# Sidechain by sidechain: an antibody against a tRNA-binding protein

The starting design was an antibody Fv, a pair of heavy and light variable domains, with no reliable placement on its target, a tRNA-binding protein from the Terrabacteria group. Nothing was tested at the bench; all structures and effects on binding were computed.

Target sequence: MGATSEDFQRLDIRVGKIVEVGELAQARKPSYRLTIDFGPLGRRRSVAAAKTNYGRDDLLNRQVVCVFNLPPRRVAGVLSEVLVLAATEADGTLRLLRPDTEAELGSQIT

Starting design: VH: EVQLVESGAEVKKPGSSVKVSCKASGYTFIKYSIHWVRQAPGQGLEWMGGIVTLFGTTYYAQKFQGRVTITADESTSTAYMELSSLRSEDTAVYYCARVLRGPVSIFGVWGQGTTVTVSS VL: QSALTQPASVSGSLGQSVTISCTGTSSDVGYSYFVSWYQQHPGKAPNLMIYETYRSSGVSNRFSGSKSGNTASLTISGLQAEDEADYYCSSDARNDLVVFGGGTKLTVL

Predicted structure:
Amino acid sequence: MGATSEDFQRLDIRVGKIVEVGELAQARKPSYRLTIDFGPLGRRRSVAAAKTNYGRDDLLNRQVVCVFNLPPRRVAGVLSEVLVLAATEADGTLRLLRPDTEAELGSQIT
Amino acid sequence: EVQLVESGAEVKKPGSSVKVSCKASGYTFIKYSIHWVRQAPGQGLEWMGGIVTLFGTTYYAQKFQGRVTITADESTSTAYMELSSLRSEDTAVYYCARVLRGPVSIFGVWGQGTTVTVSS
Amino acid sequence: QSALTQPASVSGSLGQSVTISCTGTSSDVGYSYFVSWYQQHPGKAPNLMIYETYRSSGVSNRFSGSKSGNTASLTISGLQAEDEADYYCSSDARNDLVVFGGGTKLTVL
């Protein structure tokens, strides 16, 4: 019934750093378009509904934790290639995950 | 020693279908997407589609929508591309390619190519 | 959809430098989009050379990529005979996850 260690190992979860933050017009929730640097893995785009409690300056250069092997989605015309992990509070507010101290970009979460 | 090994050359008649296999080895299959790219004689590269191997979610180029089917079998670490209603202009080399990492569209590993000839 | 435009051919002499361009609309090659470059020798599969600003593993530092506006460039310095090949750029596009440029044949004189 429950997930196994093998189930967890199927996900490819990596540390990245937000290097661009852009506006996302006409998104259903207040969202940013993000460019995230994963070091030698290259950059990826994402969309996160983080505008409620994060400004642009809060996000730039912040490390984040992302899932790499989910299907890409188009959100309001923007290709979202990775999922930025967050705790979702009851009112829908996102709290972004990051390493406790800075980690090498592209590091795998295990 | 990451490898993608494709099935052998095919000769097909117009109106039939072809299914090319791509056997992956040397890495964890479900962590990387597989895509298909073809190249007609003397022509450039043409993206056909791809599959997110973990979930089986597929993406197809608009040009091939309705004619191409891409699948993956985790138990054998093999991806497949089937092209139906073949015509002479489908004569090409068909490559499978693995993304560099995750479901992105940067192809770090390529199969050797499968020649498909459609002759009337 | 807009194609990525490459010159059909370029040439350069041994030891010189050559630059291959890849131009698209801002939705294909622009500030927010990433371009990769592939080399293909006759009868062989393509080989990833450059993605964004990074060289693929094992690729000589004679190869470098850059982008300015909606034009990406592949520069090959110190041309060698084995550099004679076809070169393709690629990016995502509005409706397709991947689009390739038309290809550029590099001749080494």

Numbering runs sequentially along each chain. Antibody residues are labelled heavy or light, and CDRs are the antibody's binding loops.

## 1. Heavy 55 and light 32

Mutating heavy phenylalanine 55 to leucine and light serine 32 to aspartate made the modelled interaction stronger, and this became the working design.

The antibody now had a defined position. Heavy Leu55, in CDR-H2, lay against target Pro71, a natural hydrophobic pairing. Light Asp32, in CDR-L1, leaned on the oppositely charged target Arg45, but also sat near negative target Glu20. Neither mutation could be credited separately.

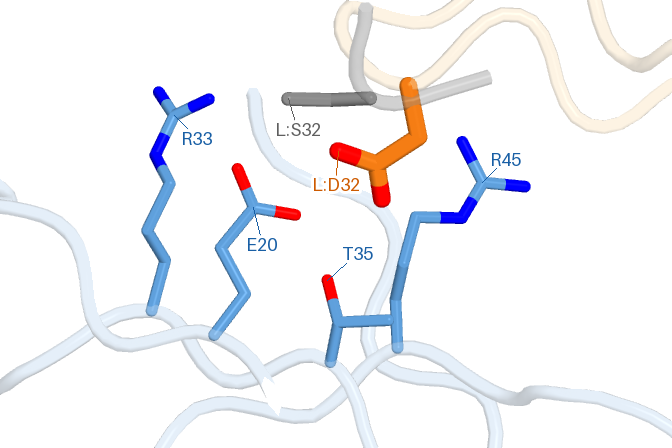
Light serine 32 to aspartate, with the old side chain gray, the new one orange, and target Glu20, Arg33, Thr35 and Arg45 blue. Each close-up shows one of several predicted models, with close polar atoms joined by dashes; the description keeps to bonds found in a majority of the models.

## 2. Heavy 55 and 101

Heavy leucine 55 to phenylalanine, combined with heavy arginine 101 to proline, came out far behind in the prediction, and both were dropped.

Heavy Arg101, in CDR-H3, had rested on target Leu41 and Phe68 and made a backbone hydrogen bond to target Arg44. With both it and heavy Leu55 replaced, the antibody could no longer be placed reliably.

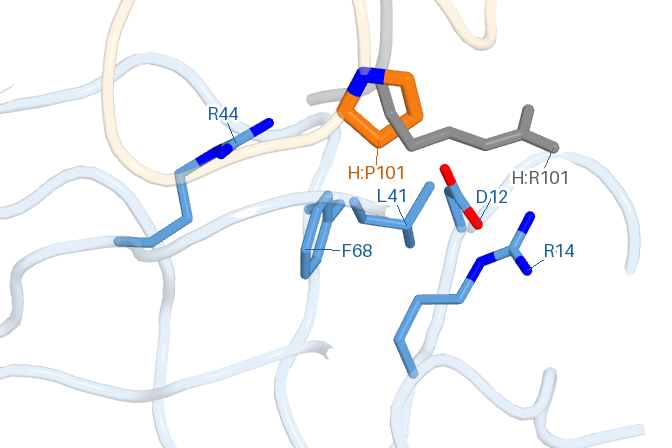
Heavy arginine 101 to proline, overlaid on the earlier pose, with target Asp12, Arg14, Leu41, Arg44 and Phe68.

## 3. Light 34 and 94

Light phenylalanine 34 to leucine and light arginine 94 to glycine were together predicted to diminish binding, so neither was kept.

Light 34 still met target Arg43, and light 94 retained its backbone hydrogen bond to target Arg74. However, neighbouring light Ala93 lost its own bond to that arginine. Glycine may have loosened CDR-L3, though the smaller side chain at light 34 could also have mattered.

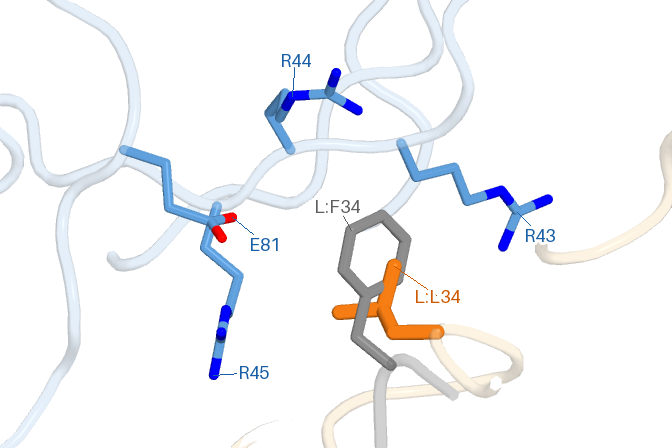
Light phenylalanine 34 to leucine, with target Arg43, Arg44, Arg45 and Glu81.

## 4. Heavy 101

With heavy arginine 101 to proline alone, the modelled interaction got much weaker, and the working design stood.

This mutation was enough to erase the defined pose, even with heavy Leu55 present. Proline restricts the backbone and lacks an amide hydrogen, so it probably suited neither the loop's shape nor its hydrogen bond to target Arg44.

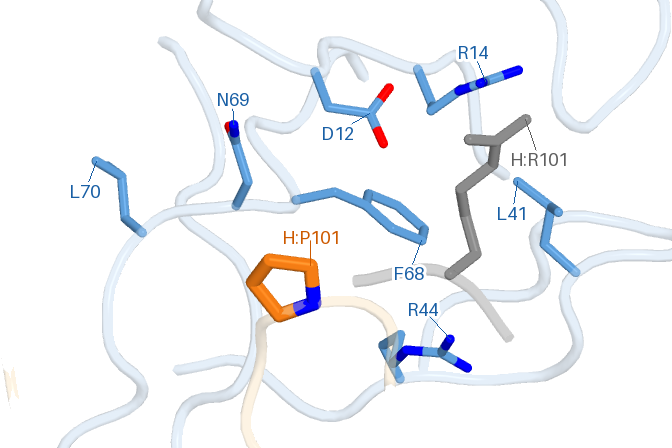
Heavy arginine 101 to proline, overlaid on the earlier pose, with target residues including Asp12, Leu41, Arg44 and Phe68.

## 5. Light 96

Light aspartate 96 to asparagine was predicted to be severely damaging and was discarded.

This CDR-L3 aspartate had only grazed target Arg74, yet its neutral counterpart left no dependable pose. So slight a contact did not explain the result, although negative charge might have helped attract this arginine-rich surface.

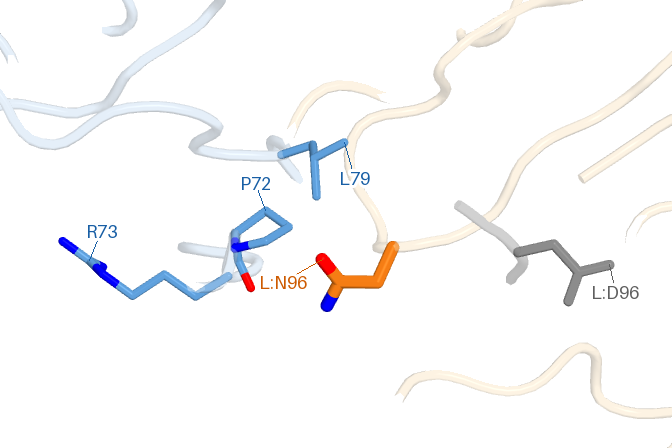
Light aspartate 96 to asparagine, overlaid on the earlier pose, with target Pro72, Arg73 and Leu79.

## 6. Heavy 102

Changing heavy glycine 102 to arginine put the design far behind in the prediction, so glycine stayed.

The glycine had brushed target Phe68; with arginine, the complex had no clear arrangement. A long, positive side chain may have been too much for this part of CDR-H3 to accommodate.

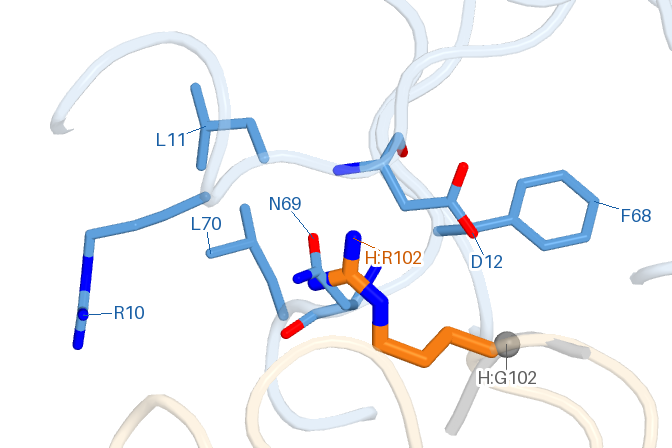
Heavy glycine 102 to arginine, overlaid on the earlier pose, with target residues including Arg10, Asp12 and Phe68.

## 7. Heavy 103

Heavy proline 103 to serine was predicted to boost binding greatly, and it joined the working design.

The proline had sat against target Pro72, whereas serine only skimmed target Arg44 and Glu81. Nearby, heavy Arg101 gained close contact with the oppositely charged target Asp12. Removing the rigid ring plausibly let CDR-H3 settle better, with the benefit arising through the serine's neighbours.

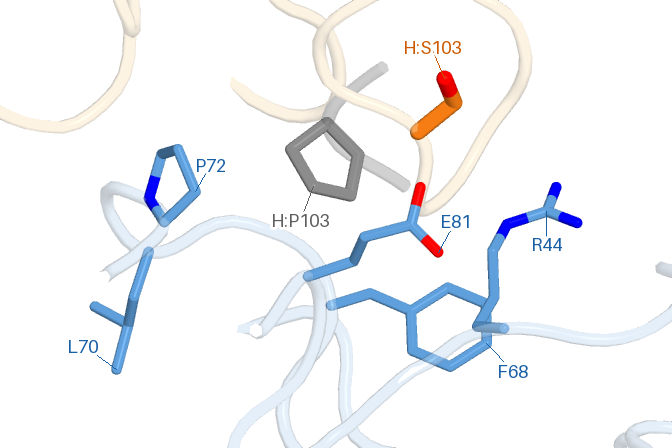
Heavy proline 103 to serine, with target Arg44, Phe68, Leu70, Pro72 and Glu81.

## 8. Light 94

Light arginine 94 to leucine was predicted to be tolerated, with no clear gain, and was not adopted.

Leucine nestled against target Arg74 and Gly77, where arginine had made only glancing contact with the former. Extra packing here apparently added little.

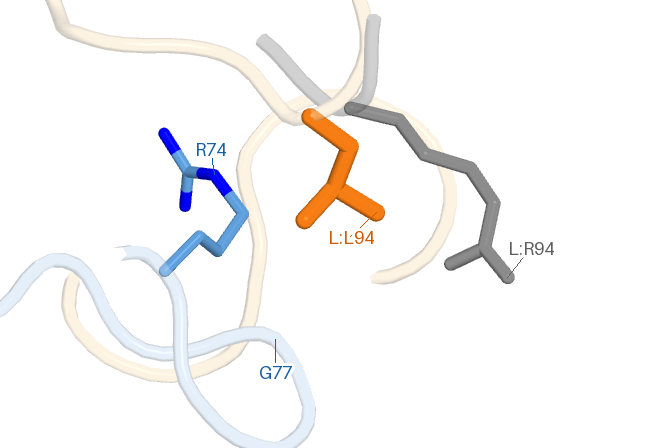
Light arginine 94 to leucine, with target Arg74 and Gly77.

## 9. Heavy 102

After heavy glycine 102 to serine, the modelled interaction got weaker, and the mutation was set aside.

In the working design, the glycine now made a backbone hydrogen bond to target Arg44. Serine reduced this to a faint touch, and heavy Arg101 lost its packing against target Asp12 and Phe68. Even a small side chain seemed to disturb the loop.

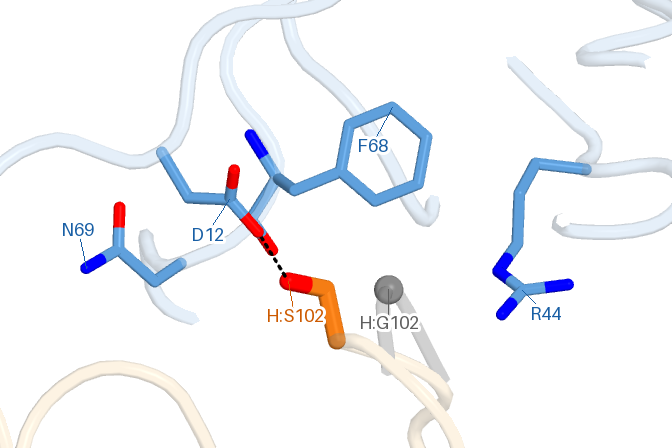
Heavy glycine 102 to serine, with target Asp12, Arg44, Phe68 and Asn69.

## 10. Heavy 30 and 101

Heavy isoleucine 30 to glutamine plus heavy arginine 101 to asparagine was predicted to diminish binding sharply. Neither was retained.

Heavy Gln30 preserved the CDR-H1 contacts with target Arg10 and Asn69. Heavy Asn101 kept the backbone bond to target Arg44 but, being neutral, gave up the salt bridge to target Asp12. Heavy Lys31 also lost a hydrogen bond to target Leu11, while heavy Leu54 gained one to target Arg10. The missing salt bridge was a plausible cause, though it was not isolated.

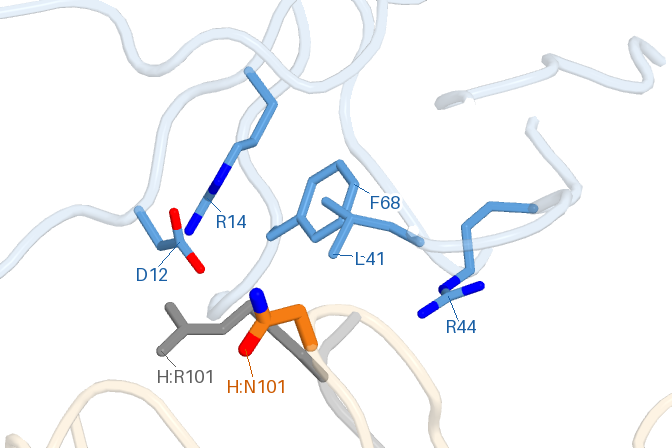
Heavy arginine 101 to asparagine, with target Asp12, Arg14, Leu41, Arg44 and Phe68.

## 11. Heavy 54 and light 30

Pairing heavy leucine 54 to alanine with light glycine 30 to aspartate made the modelled interaction much weaker, leaving the working design unchanged.

Alanine traded leucine's packing against target Arg10 and Asn69 for a backbone hydrogen bond to that arginine. Light 30, previously just touching target Arg74 and Gly77, formed a salt bridge with target Arg33. Heavy Arg101 also pressed against the like-charged target Arg14. Lost packing or lost glycine flexibility may have outweighed the new bonds.

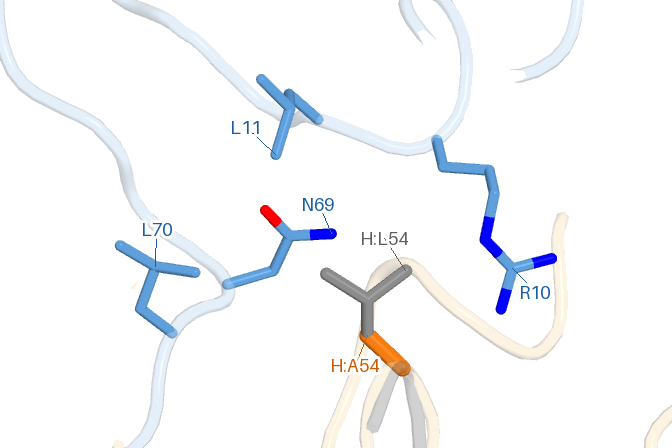
Heavy leucine 54 to alanine, with target Arg10, Leu11, Asn69 and Leu70.

## 12. Heavy 102 and light 32

The design carrying heavy glycine 102 to tryptophan and light aspartate 32 to valine fell far behind in the prediction and went no further.

Tryptophan kept the backbone bond to target Arg44 and spread across target Asp12, Arg14, Leu41 and Phe68. Meanwhile, heavy Arg101 lost its packing against that phenylalanine, and heavy Ile30 its hydrogen bond to target Asn69, suggesting displacement by the large ring. Valine gave up the aspartate's marginal contacts with target Arg33 and Arg45, and may have contributed.

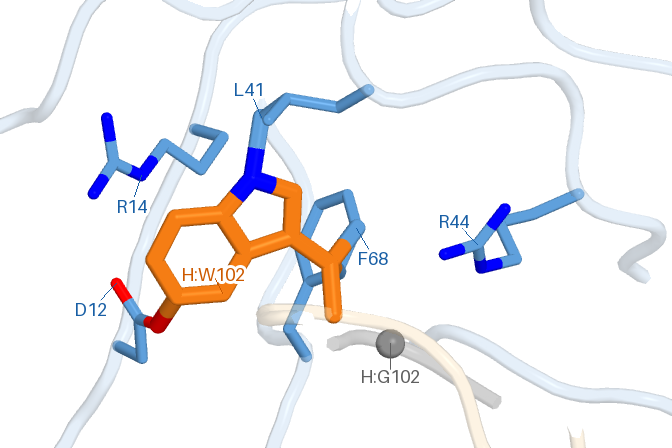
Heavy glycine 102 to tryptophan, with target Asp12, Arg14, Leu41, Arg44 and Phe68.

## 13. Light 96

Light aspartate 96 to glutamate left predicted binding about level, and aspartate remained.

Both acids scarcely reached target Arg74. Set beside the asparagine result in an earlier working design, this suggested that charge mattered more than length.

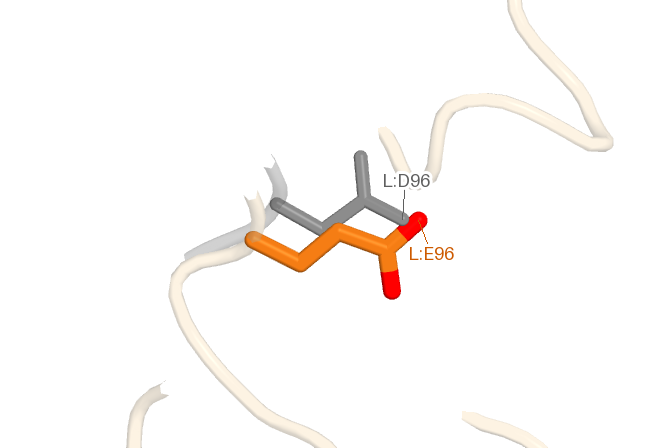
Light aspartate 96 to glutamate, with no target residue close enough to be drawn.

## 14. Heavy 100

Heavy leucine 100 to asparagine was predicted to be roughly neutral and was not carried forward.

Either residue only brushed target Arg44, which may explain the tolerance for both greasy and polar side chains. A new backbone hydrogen bond from heavy Val104 to target Glu81 brought no evident advantage.

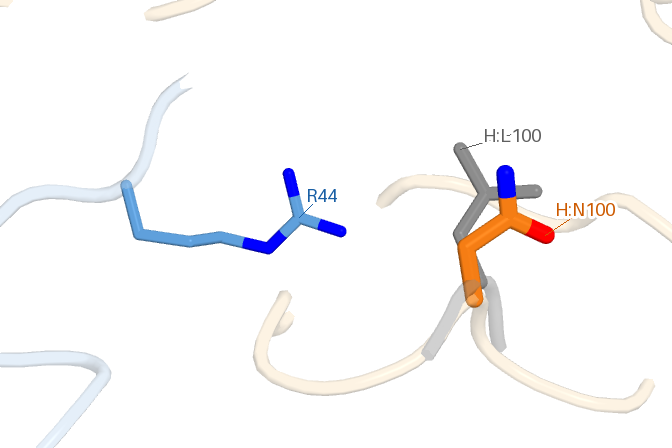
Heavy leucine 100 to asparagine, with target Arg44.

## 15. Heavy 102

Mutating heavy glycine 102 to tyrosine was predicted to be highly damaging, and glycine was kept.

The glycine had hydrogen-bonded to target Arg44, but tyrosine left the antibody's position uncertain. Like the arginine, serine and tryptophan designs, this pointed to tight space or a backbone shape that favored glycine.

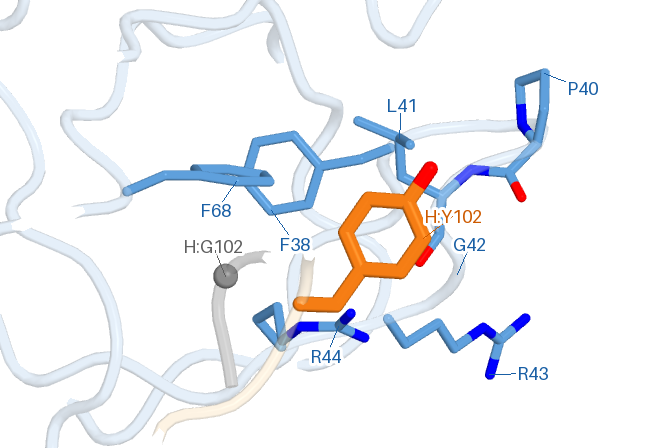
Heavy glycine 102 to tyrosine, overlaid on the earlier pose, with target residues including Phe38, Leu41, Arg44 and Phe68.

## 16. Light 54

With light tyrosine 54 to phenylalanine, the modelled interaction hardly changed, so the working design stood.

In CDR-L2, tyrosine had lightly touched target Gly42 and Arg43, while phenylalanine lay more fully against the arginine. The hydroxyl appeared dispensable.

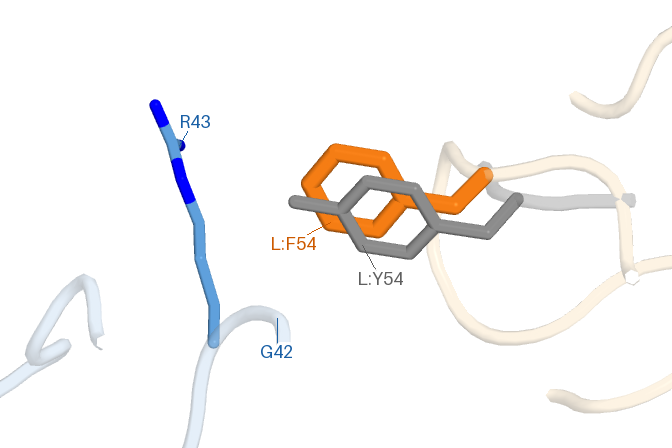
Light tyrosine 54 to phenylalanine, with target Gly42 and Arg43.

## What the predictions favored

Design 7 was the best overall, combining heavy phenylalanine 55 to leucine, light serine 32 to aspartate and heavy proline 103 to serine. It came out far ahead of the start in the prediction, with moderate confidence in its interface.

Final design: VH: EVQLVESGAEVKKPGSSVKVSCKASGYTFIKYSIHWVRQAPGQGLEWMGGIVTLLGTTYYAQKFQGRVTITADESTSTAYMELSSLRSEDTAVYYCARVLRGSVSIFGVWGQGTTVTVSS VL: QSALTQPASVSGSLGQSVTISCTGTSSDVGYDYFVSWYQQHPGKAPNLMIYETYRSSGVSNRFSGSKSGNTASLTISGLQAEDEADYYCSSDARNDLVVFGGGTKLTVL

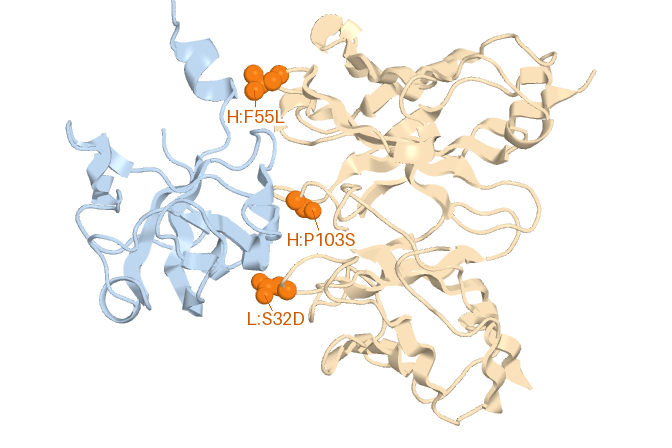
The final complex, with the target pale blue, the antibody pale orange and side chains that differ from the start as orange spheres.

The predictions favored a hydrophobic surface against the target's prolines: heavy Val52, Leu55 and Thr57 met target Pro71, while heavy Tyr59 and Val104 met target Pro72. Alongside, heavy Ile30 and Leu54 covered target Arg10. Acids complemented the target's arginines, with heavy Glu74 bridging to target Arg10 and light Asp92 to target Arg45 and Arg74. Most of these positions were never varied, so their roles rested on the modelled structure.

The clearest preferences lay in CDR-H3: arginine at heavy 101 to reach target Asp12, glycine at heavy 102 beside target Arg44, and serine at heavy 103. Light 96 favored an acid of either length, while heavy 100 and light 54 and 94 tolerated the single mutations tried. The predictions argued against proline at heavy 101 or 103, added bulk at heavy 102, neutralizing light 96, and gaining new contacts at the expense of established ones.